User: The target is NADH dehydrogenase subunit N from Mameliella, possibly a single domain of it: MIRAALLLCAFCASPVLAQEMTLSERLRALSAPAPTDFYEDERQGDLDLIASHAPALFGDDGAVIVMFSGPECGSCGTAWTDLQDMAQAQGVPVRLLDTGEPENAALMQALTLDTLPSYVMRDRLIRGEMPAFVLGRYLAE

The starting binder is a nanobody: QLQLVESGGGLVQAGGSMRLSCAASRNIRFLVMGWHRQAPGKQRELVAKIRSDKTKYADSVKGRFTISRDNTKNTVYLQMNSLKVEDTAVYYCAAHDSSYDSDYWGQGTQVTVSS

Predicted starting complex, target first:
Amino acid sequence: MIRAALLLCAFCASPVLAQEMTLSERLRALSAPAPTDFYEDERQGDLDLIASHAPALFGDDGAVIVMFSGPECGSCGTAWTDLQDMAQAQGVPVRLLDTGEPENAALMQALTLDTLPSYVMRDRLIRGEMPAFVLGRYLAE
Amino acid sequence: QLQLVESGGGLVQAGGSMRLSCAASRNIRFLVMGWHRQAPGKQRELVAKIRSDKTKYADSVKGRFTISRDNTKNTVYLQMNSLKVEDTAVYYCAAHDSSYDSDYWGQGTQVTVSS
């Protein structure tokens, strides 16, 4: 007998289901005031910048991740290889923009990116090196 | 992962000045650093934030408070001038890492402004 305790989870110390939310708790969470998001303007600003430069960033083949690289970046070679390996495993296109080209350097500056490597997705700017598996997880969101 | 430790709070007379410091356990260069405050019975509010050299202030403190940072020391400051009794609160240092979508908070320091 799975005890009616799963139906009364608030009173069960069952080792299996210590954190399930009841329907009432879920309905109250939907009614609660949302936590203050002090950084919504930062996110919206990033989204606006990405959207305004999307053709230059993602190109005609529809890259899902863009990486900025450059001549004075010791970690960029490894970061690019790791990104390419993850992208191949997931079957998605990625794009490298080398800031040795003036138009790419200007684009990086227009996006307020000031560190190599940096990455762009349609929903975020990533400032500094990011492990490829984290980027892959963001794609699945 | 990132620890933030506030210092500099205490008791001050109205009209006085105070400087808060926030020491970070790692590089803050890419982060949005900020100061928040919570007065008794009120919701926590943003006081000031800084990313790179861009700043934003709450209307209630603009012209009186200045946020700044020193990346070589991984430290953020809040200079508070012309303090009012209404500035009495616990002040929290915060960091937002938009790349990891993560927020970090200090434990807070009490600022009490007496009339």

Where do they meet?

Reply: The target offers an aromatic loop patch at F38 and Y39, a largely acidic helix bearing D41, E42, R43 and D46, and a loop at D114 and T115. The site extends across strand residues L125 to R127 toward M130, V134 and Y138. Numbering is sequential along each chain, without an antibody scheme. All structures and binding outcomes here are computed rather than measured.

User: The first round is Y100A, in the binder's CDR3, where tyrosine rests against target M130. Does it weaken or strengthen association?

Reply: It greatly weakens predicted association. Alanine only grazes target R124 and Y138, and binder S99 trades its hydrogen bond to the target's R127 backbone for one with R124. The ring probably helps seat this loop.

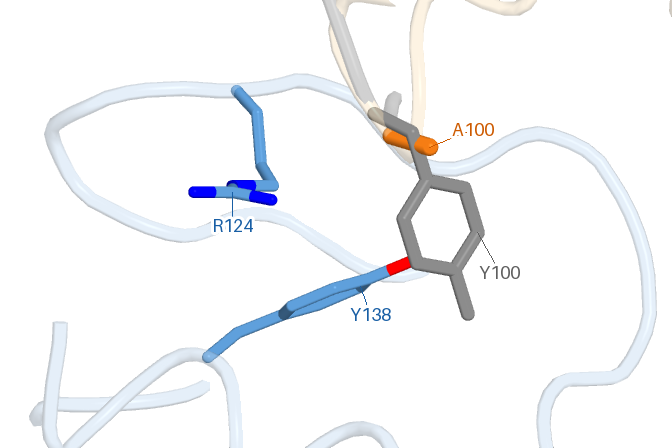
Y100A, with the old side chain in gray overlaid on the new pose, the new one in orange, and target R124 and Y138 in blue. Dashes in these pictures mark polar contacts in a single prediction; a bond that most other predictions lack is treated as absent in the text.

User: Binder S99 touches target I126 and hydrogen-bonds with Y138 and the R127 backbone. How does S99I affect the favourability of binding?

Reply: Predicted favourability drops sharply. No reliable pose emerges, so the reason is a guess: branched, nonpolar isoleucine may fit poorly against a polar strand edge.

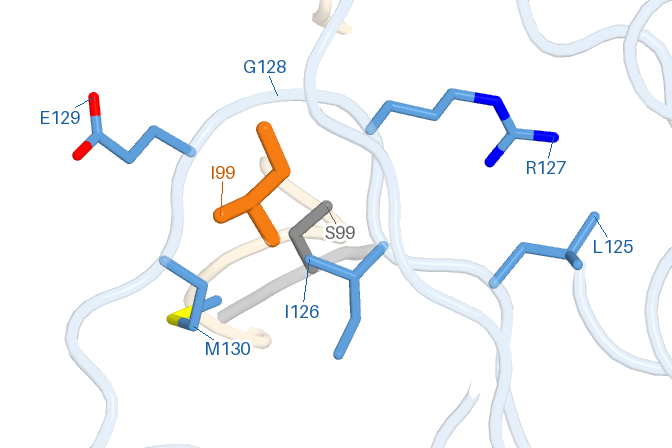
S99I laid onto the earlier pose, beside target L125 through M130.

User: R51, in the binder's CDR2, lies near the similarly charged target R127. Is R51K a stronger binder, a weaker one, or no different?

Reply: A much weaker predicted binder, with no dependable pose. Lysine keeps the charge, so arginine's reach or hydrogen-bonding geometry may matter.

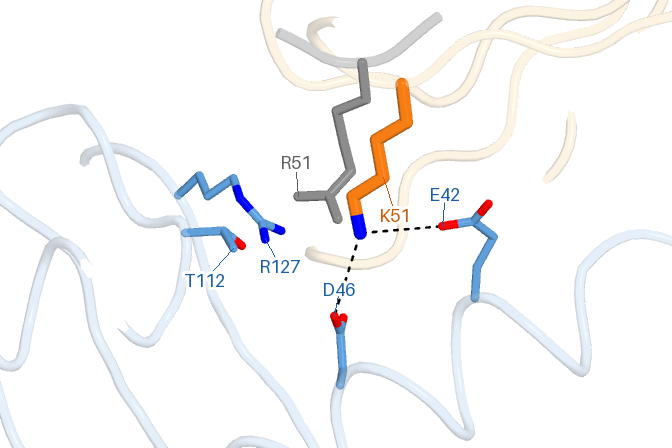
R51K with target E42, D46, T112 and R127.

User: Binder S98 hydrogen-bonds to target R127. Is S98Q predicted to strengthen or weaken binding?

Reply: To weaken it. The longer glutamine bonds to target D46 instead, apparently a poor exchange.

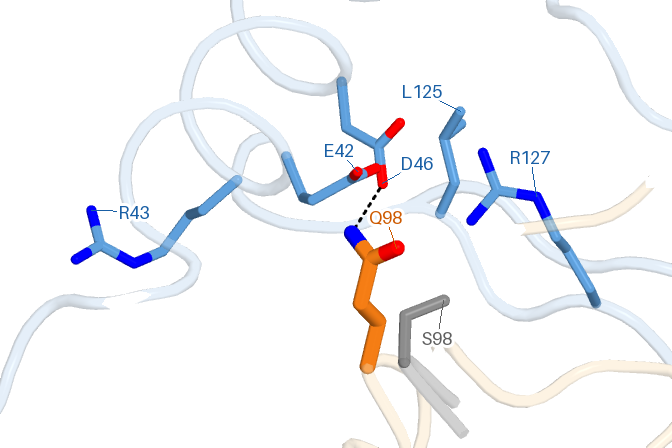
S98Q with target E42, R43, D46 and R127.

User: Back to binder R51, beside target R127. Tell me whether R51W gains or loses affinity.

Reply: It loses a great deal of predicted affinity, and its placement is uncertain. Removing the like charge is evidently not enough. Taken with lysine, this suggests a need for arginine itself.

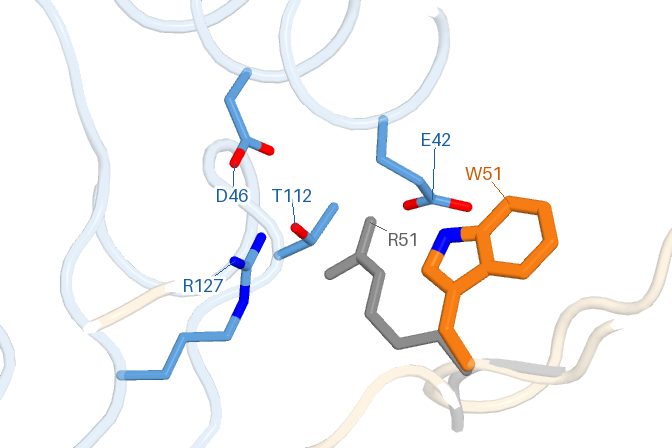
R51W laid onto the earlier pose, near target E42, D46, T112 and R127.

User: R29, in the binder's CDR1, forms a salt bridge with target D114. Does R29Y weaken or strengthen association?

Reply: It weakens modelled association. Tyrosine still hydrogen-bonds to D114, but a neutral hydroxyl probably cannot replace the charge attraction. The starting design remains the incumbent, the best so far.

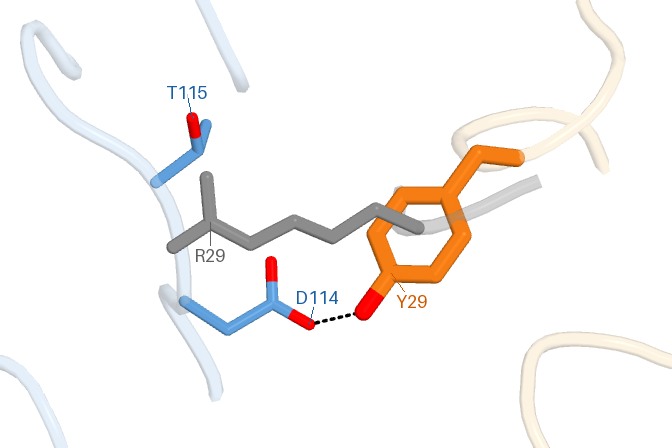
R29Y with target D114 and T115.

User: Binder V32, also in CDR1, sits against target Y39 and E42. What does V32I do to the favourability of binding?

Reply: Predicted favourability goes up, and V32I becomes the incumbent. Isoleucine meets the same residues, so its extra carbon probably fills the space more snugly.

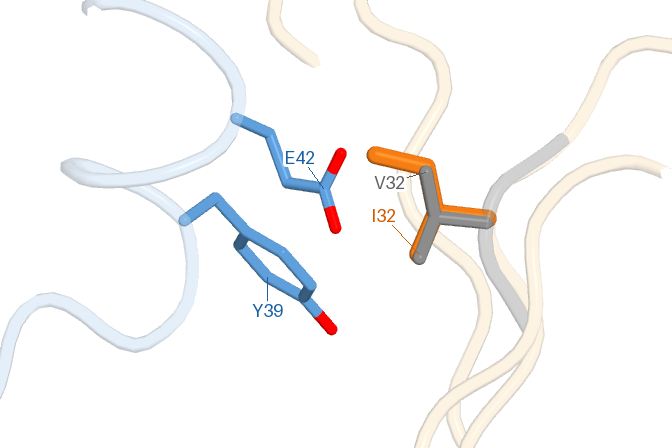
V32I with target Y39 and E42.

User: Binder S52, in CDR2, just brushes target D114. Against the new incumbent, does S52R sort as stronger, weaker or unchanged?

Reply: Weaker, by prediction. Arginine forms a salt bridge with target D114 and a hydrogen bond to the T112 backbone, while binder D103 gains contact with target P35. However, binder R29 loses its bond to the D114 backbone, and binder W105 leaves target F38. The new arginine may compete with R29.

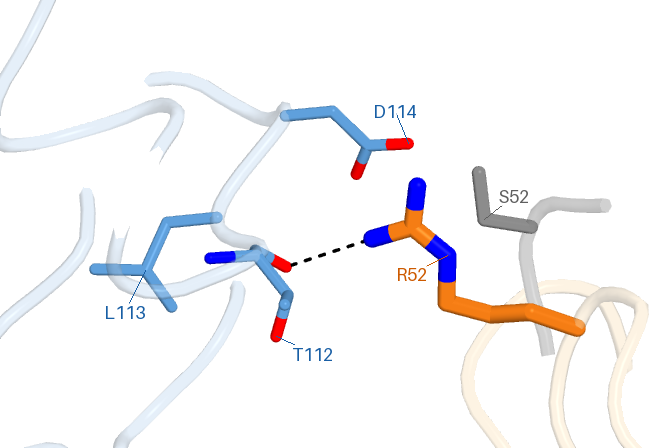
S52R with target T112, L113 and D114.

User: Binder S99 still meets target I126, Y138 and the R127 backbone. Is S99N expected to strengthen or weaken binding?

Reply: It is expected to strengthen it, making V32I/S99N the incumbent. Asparagine keeps those contacts and also reaches target M130, while binder D101 gains a salt bridge with target R43. Unlike isoleucine, it seems to add bulk while still satisfying the strand edge.

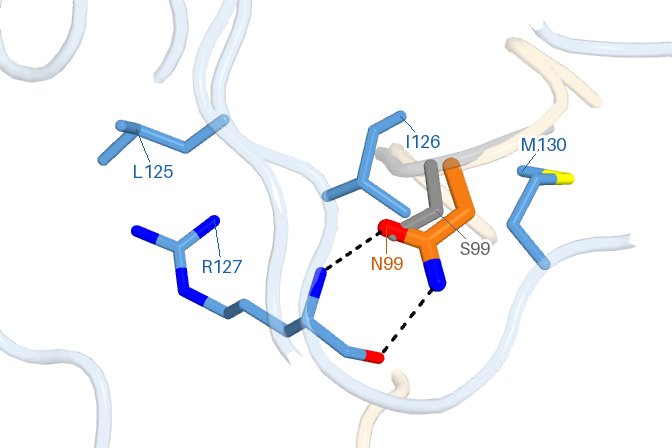
S99N with target L125, I126, R127 and M130.

User: Binder D103, in CDR3, makes only glancing contact with target Y39. Does D103L gain or lose affinity?

Reply: Neither; predicted affinity is about the same, and the change is not kept. Leucine and binder H36 both engage Y39, but the bridge from binder D101 to target R43 disappears. Gains and losses may cancel.

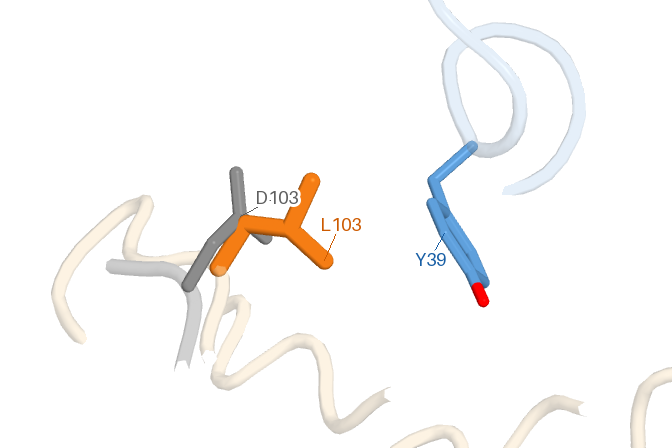
D103L with target Y39.

User: In the incumbent, binder S98 only skims target R127. Does S98R weaken or strengthen association?

Reply: It weakens computed association severely. Arginine bridges to target D46 but presses against the positive R127. Despite some added packing elsewhere, binder R29 loses its links to target D114 and T115, and binder K49 loses packing against target E42. Repulsion and those losses probably outweigh the new bridge.

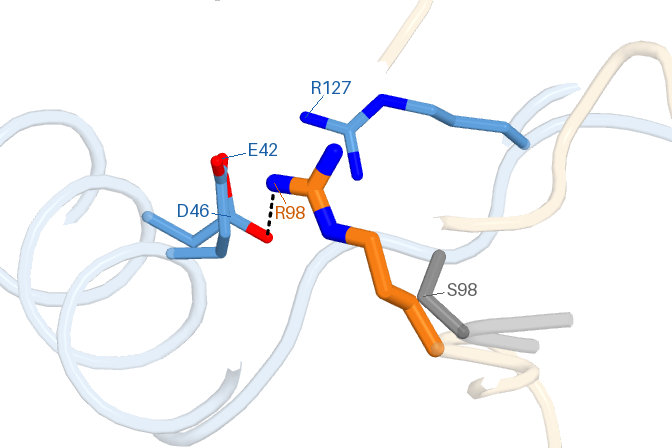
S98R with target E42, D46 and R127.

User: Binder H96, in CDR3, lies against target Y39. How is the favourability of binding affected by H96L?

Reply: It falls steeply in the prediction. Leucine still meets Y39, but the pose shifts. Binder H36 and Y100 gain hydrogen bonds, while binder R29 loses target D114 and T115, and binder N99 loses its bond to the target's R127 backbone. Histidine may help align the whole interface.

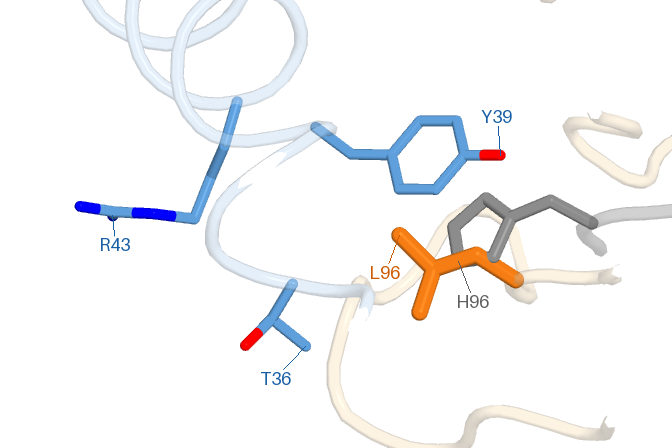
H96L with target T36, Y39 and R43.

User: This round is S98F, again replacing the binder serine that skims target R127. Stronger binder, weaker binder or no change?

Reply: A stronger predicted binder, so the incumbent becomes V32I/S98F/S99N. Phenylalanine nestles against target Y39, E42 and R43. Binder I32 and K49 gain contact with target F38, and binder F30 with target R127. A nonpolar ring seems to use this space better than glutamine or arginine reaching for target D46.

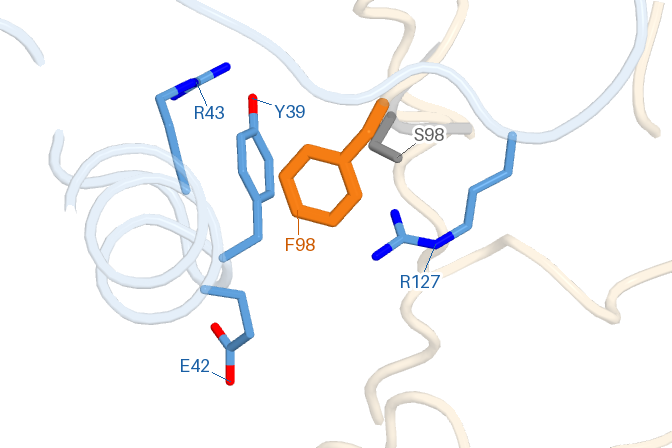
S98F with target Y39, E42, R43 and R127.

User: Binder M33, in CDR1, hardly reaches target F38. Is M33I predicted to strengthen or weaken binding?

Reply: Neither; predicted binding stays about level, and methionine remains. Isoleucine is just as peripheral to F38, which probably explains the indifference.

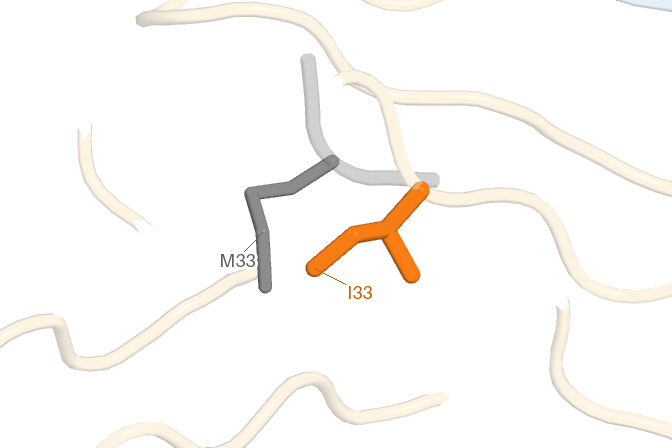
M33I, with no target residue close enough to draw.

User: Binder F98 now lies against target Y39, E42 and R43. Tell me whether F98Y gains or loses affinity.

Reply: It loses predicted affinity heavily. The ring leaves those residues for target R127, although binder H96 gains contact with target F38. The added hydroxyl probably cannot be accommodated where phenylalanine sits.

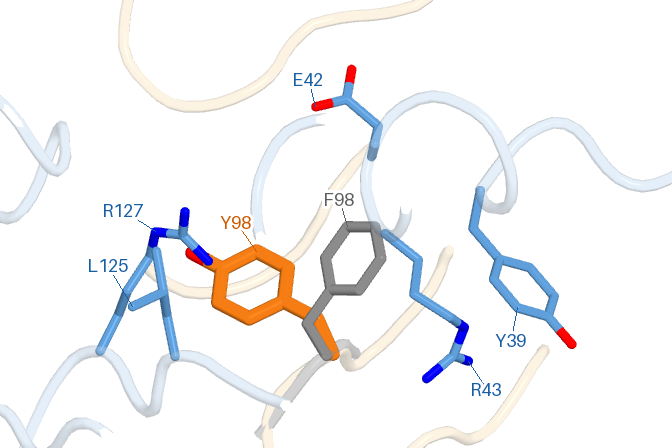
F98Y with target Y39, E42, R43 and R127.

User: In the incumbent, binder H96 both touches and hydrogen-bonds to target Y39. Does H96Y weaken or strengthen association?

Reply: It weakens predicted association. Tyrosine stays against Y39 but hydrogen-bonds to target R43 instead. Binder D101 gains a bridge to target R124, while binder D103 loses both its Y39 packing and its proximity to the like-charged target D37. The larger ring may disturb the fit around Y39.

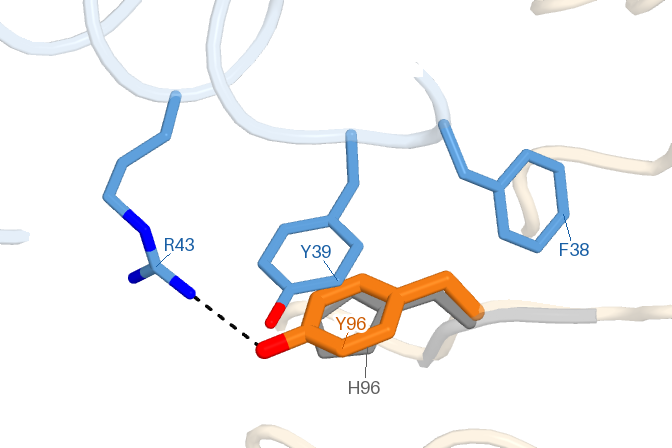
H96Y, with the old binder laid onto the new pose, near target F38, Y39 and R43.

User: Which design ranks highest overall?

Reply: V32I/S98F/S99N, which is predicted to bind far better than the start and has a confidently modelled interface. Its sequence is: QLQLVESGGGLVQAGGSMRLSCAASRNIRFLIMGWHRQAPGKQRELVAKIRSDKTKYADSVKGRFTISRDNTKNTVYLQMNSLKVEDTAVYYCAAHDFNYDSDYWGQGTQVTVSS

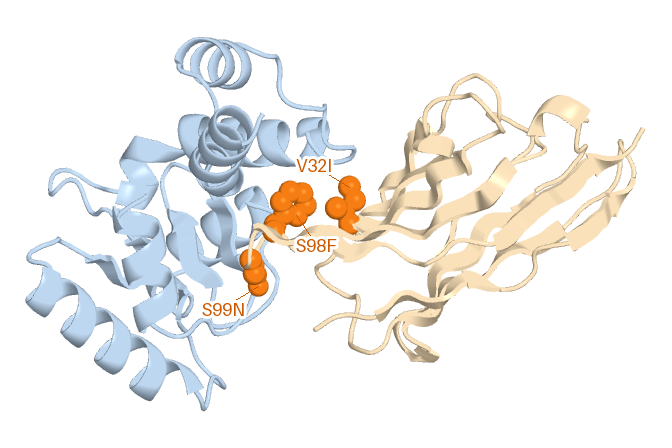
The whole final complex, with the target pale blue, the binder pale orange and the V32I/S98F/S99N side chains as orange spheres.

User: What does this target want from a binder?

Reply: The predictions favor close packing around target F38 and Y39, supplied by binder I32, H96 and F98 with support from framework H36 and L46. They favor positive side chains facing the acidic patches: binder R29 at target D114, K49 at D41 and E42, K56 at D41, and R51 at D46. Along the target's strand and M130, they favor a compact hydrogen-bonding asparagine at binder 99, followed by tyrosine's ring at 100.

On the binder, they argue against isoleucine at 99, alanine at 100, long polar side chains or tyrosine at 98, and arginine at 52. R29, R51 and H96 are best left in place. A new salt bridge may not pay if established contacts are lost, and even substitutions as conservative as R51K or F98Y can carry a large predicted cost.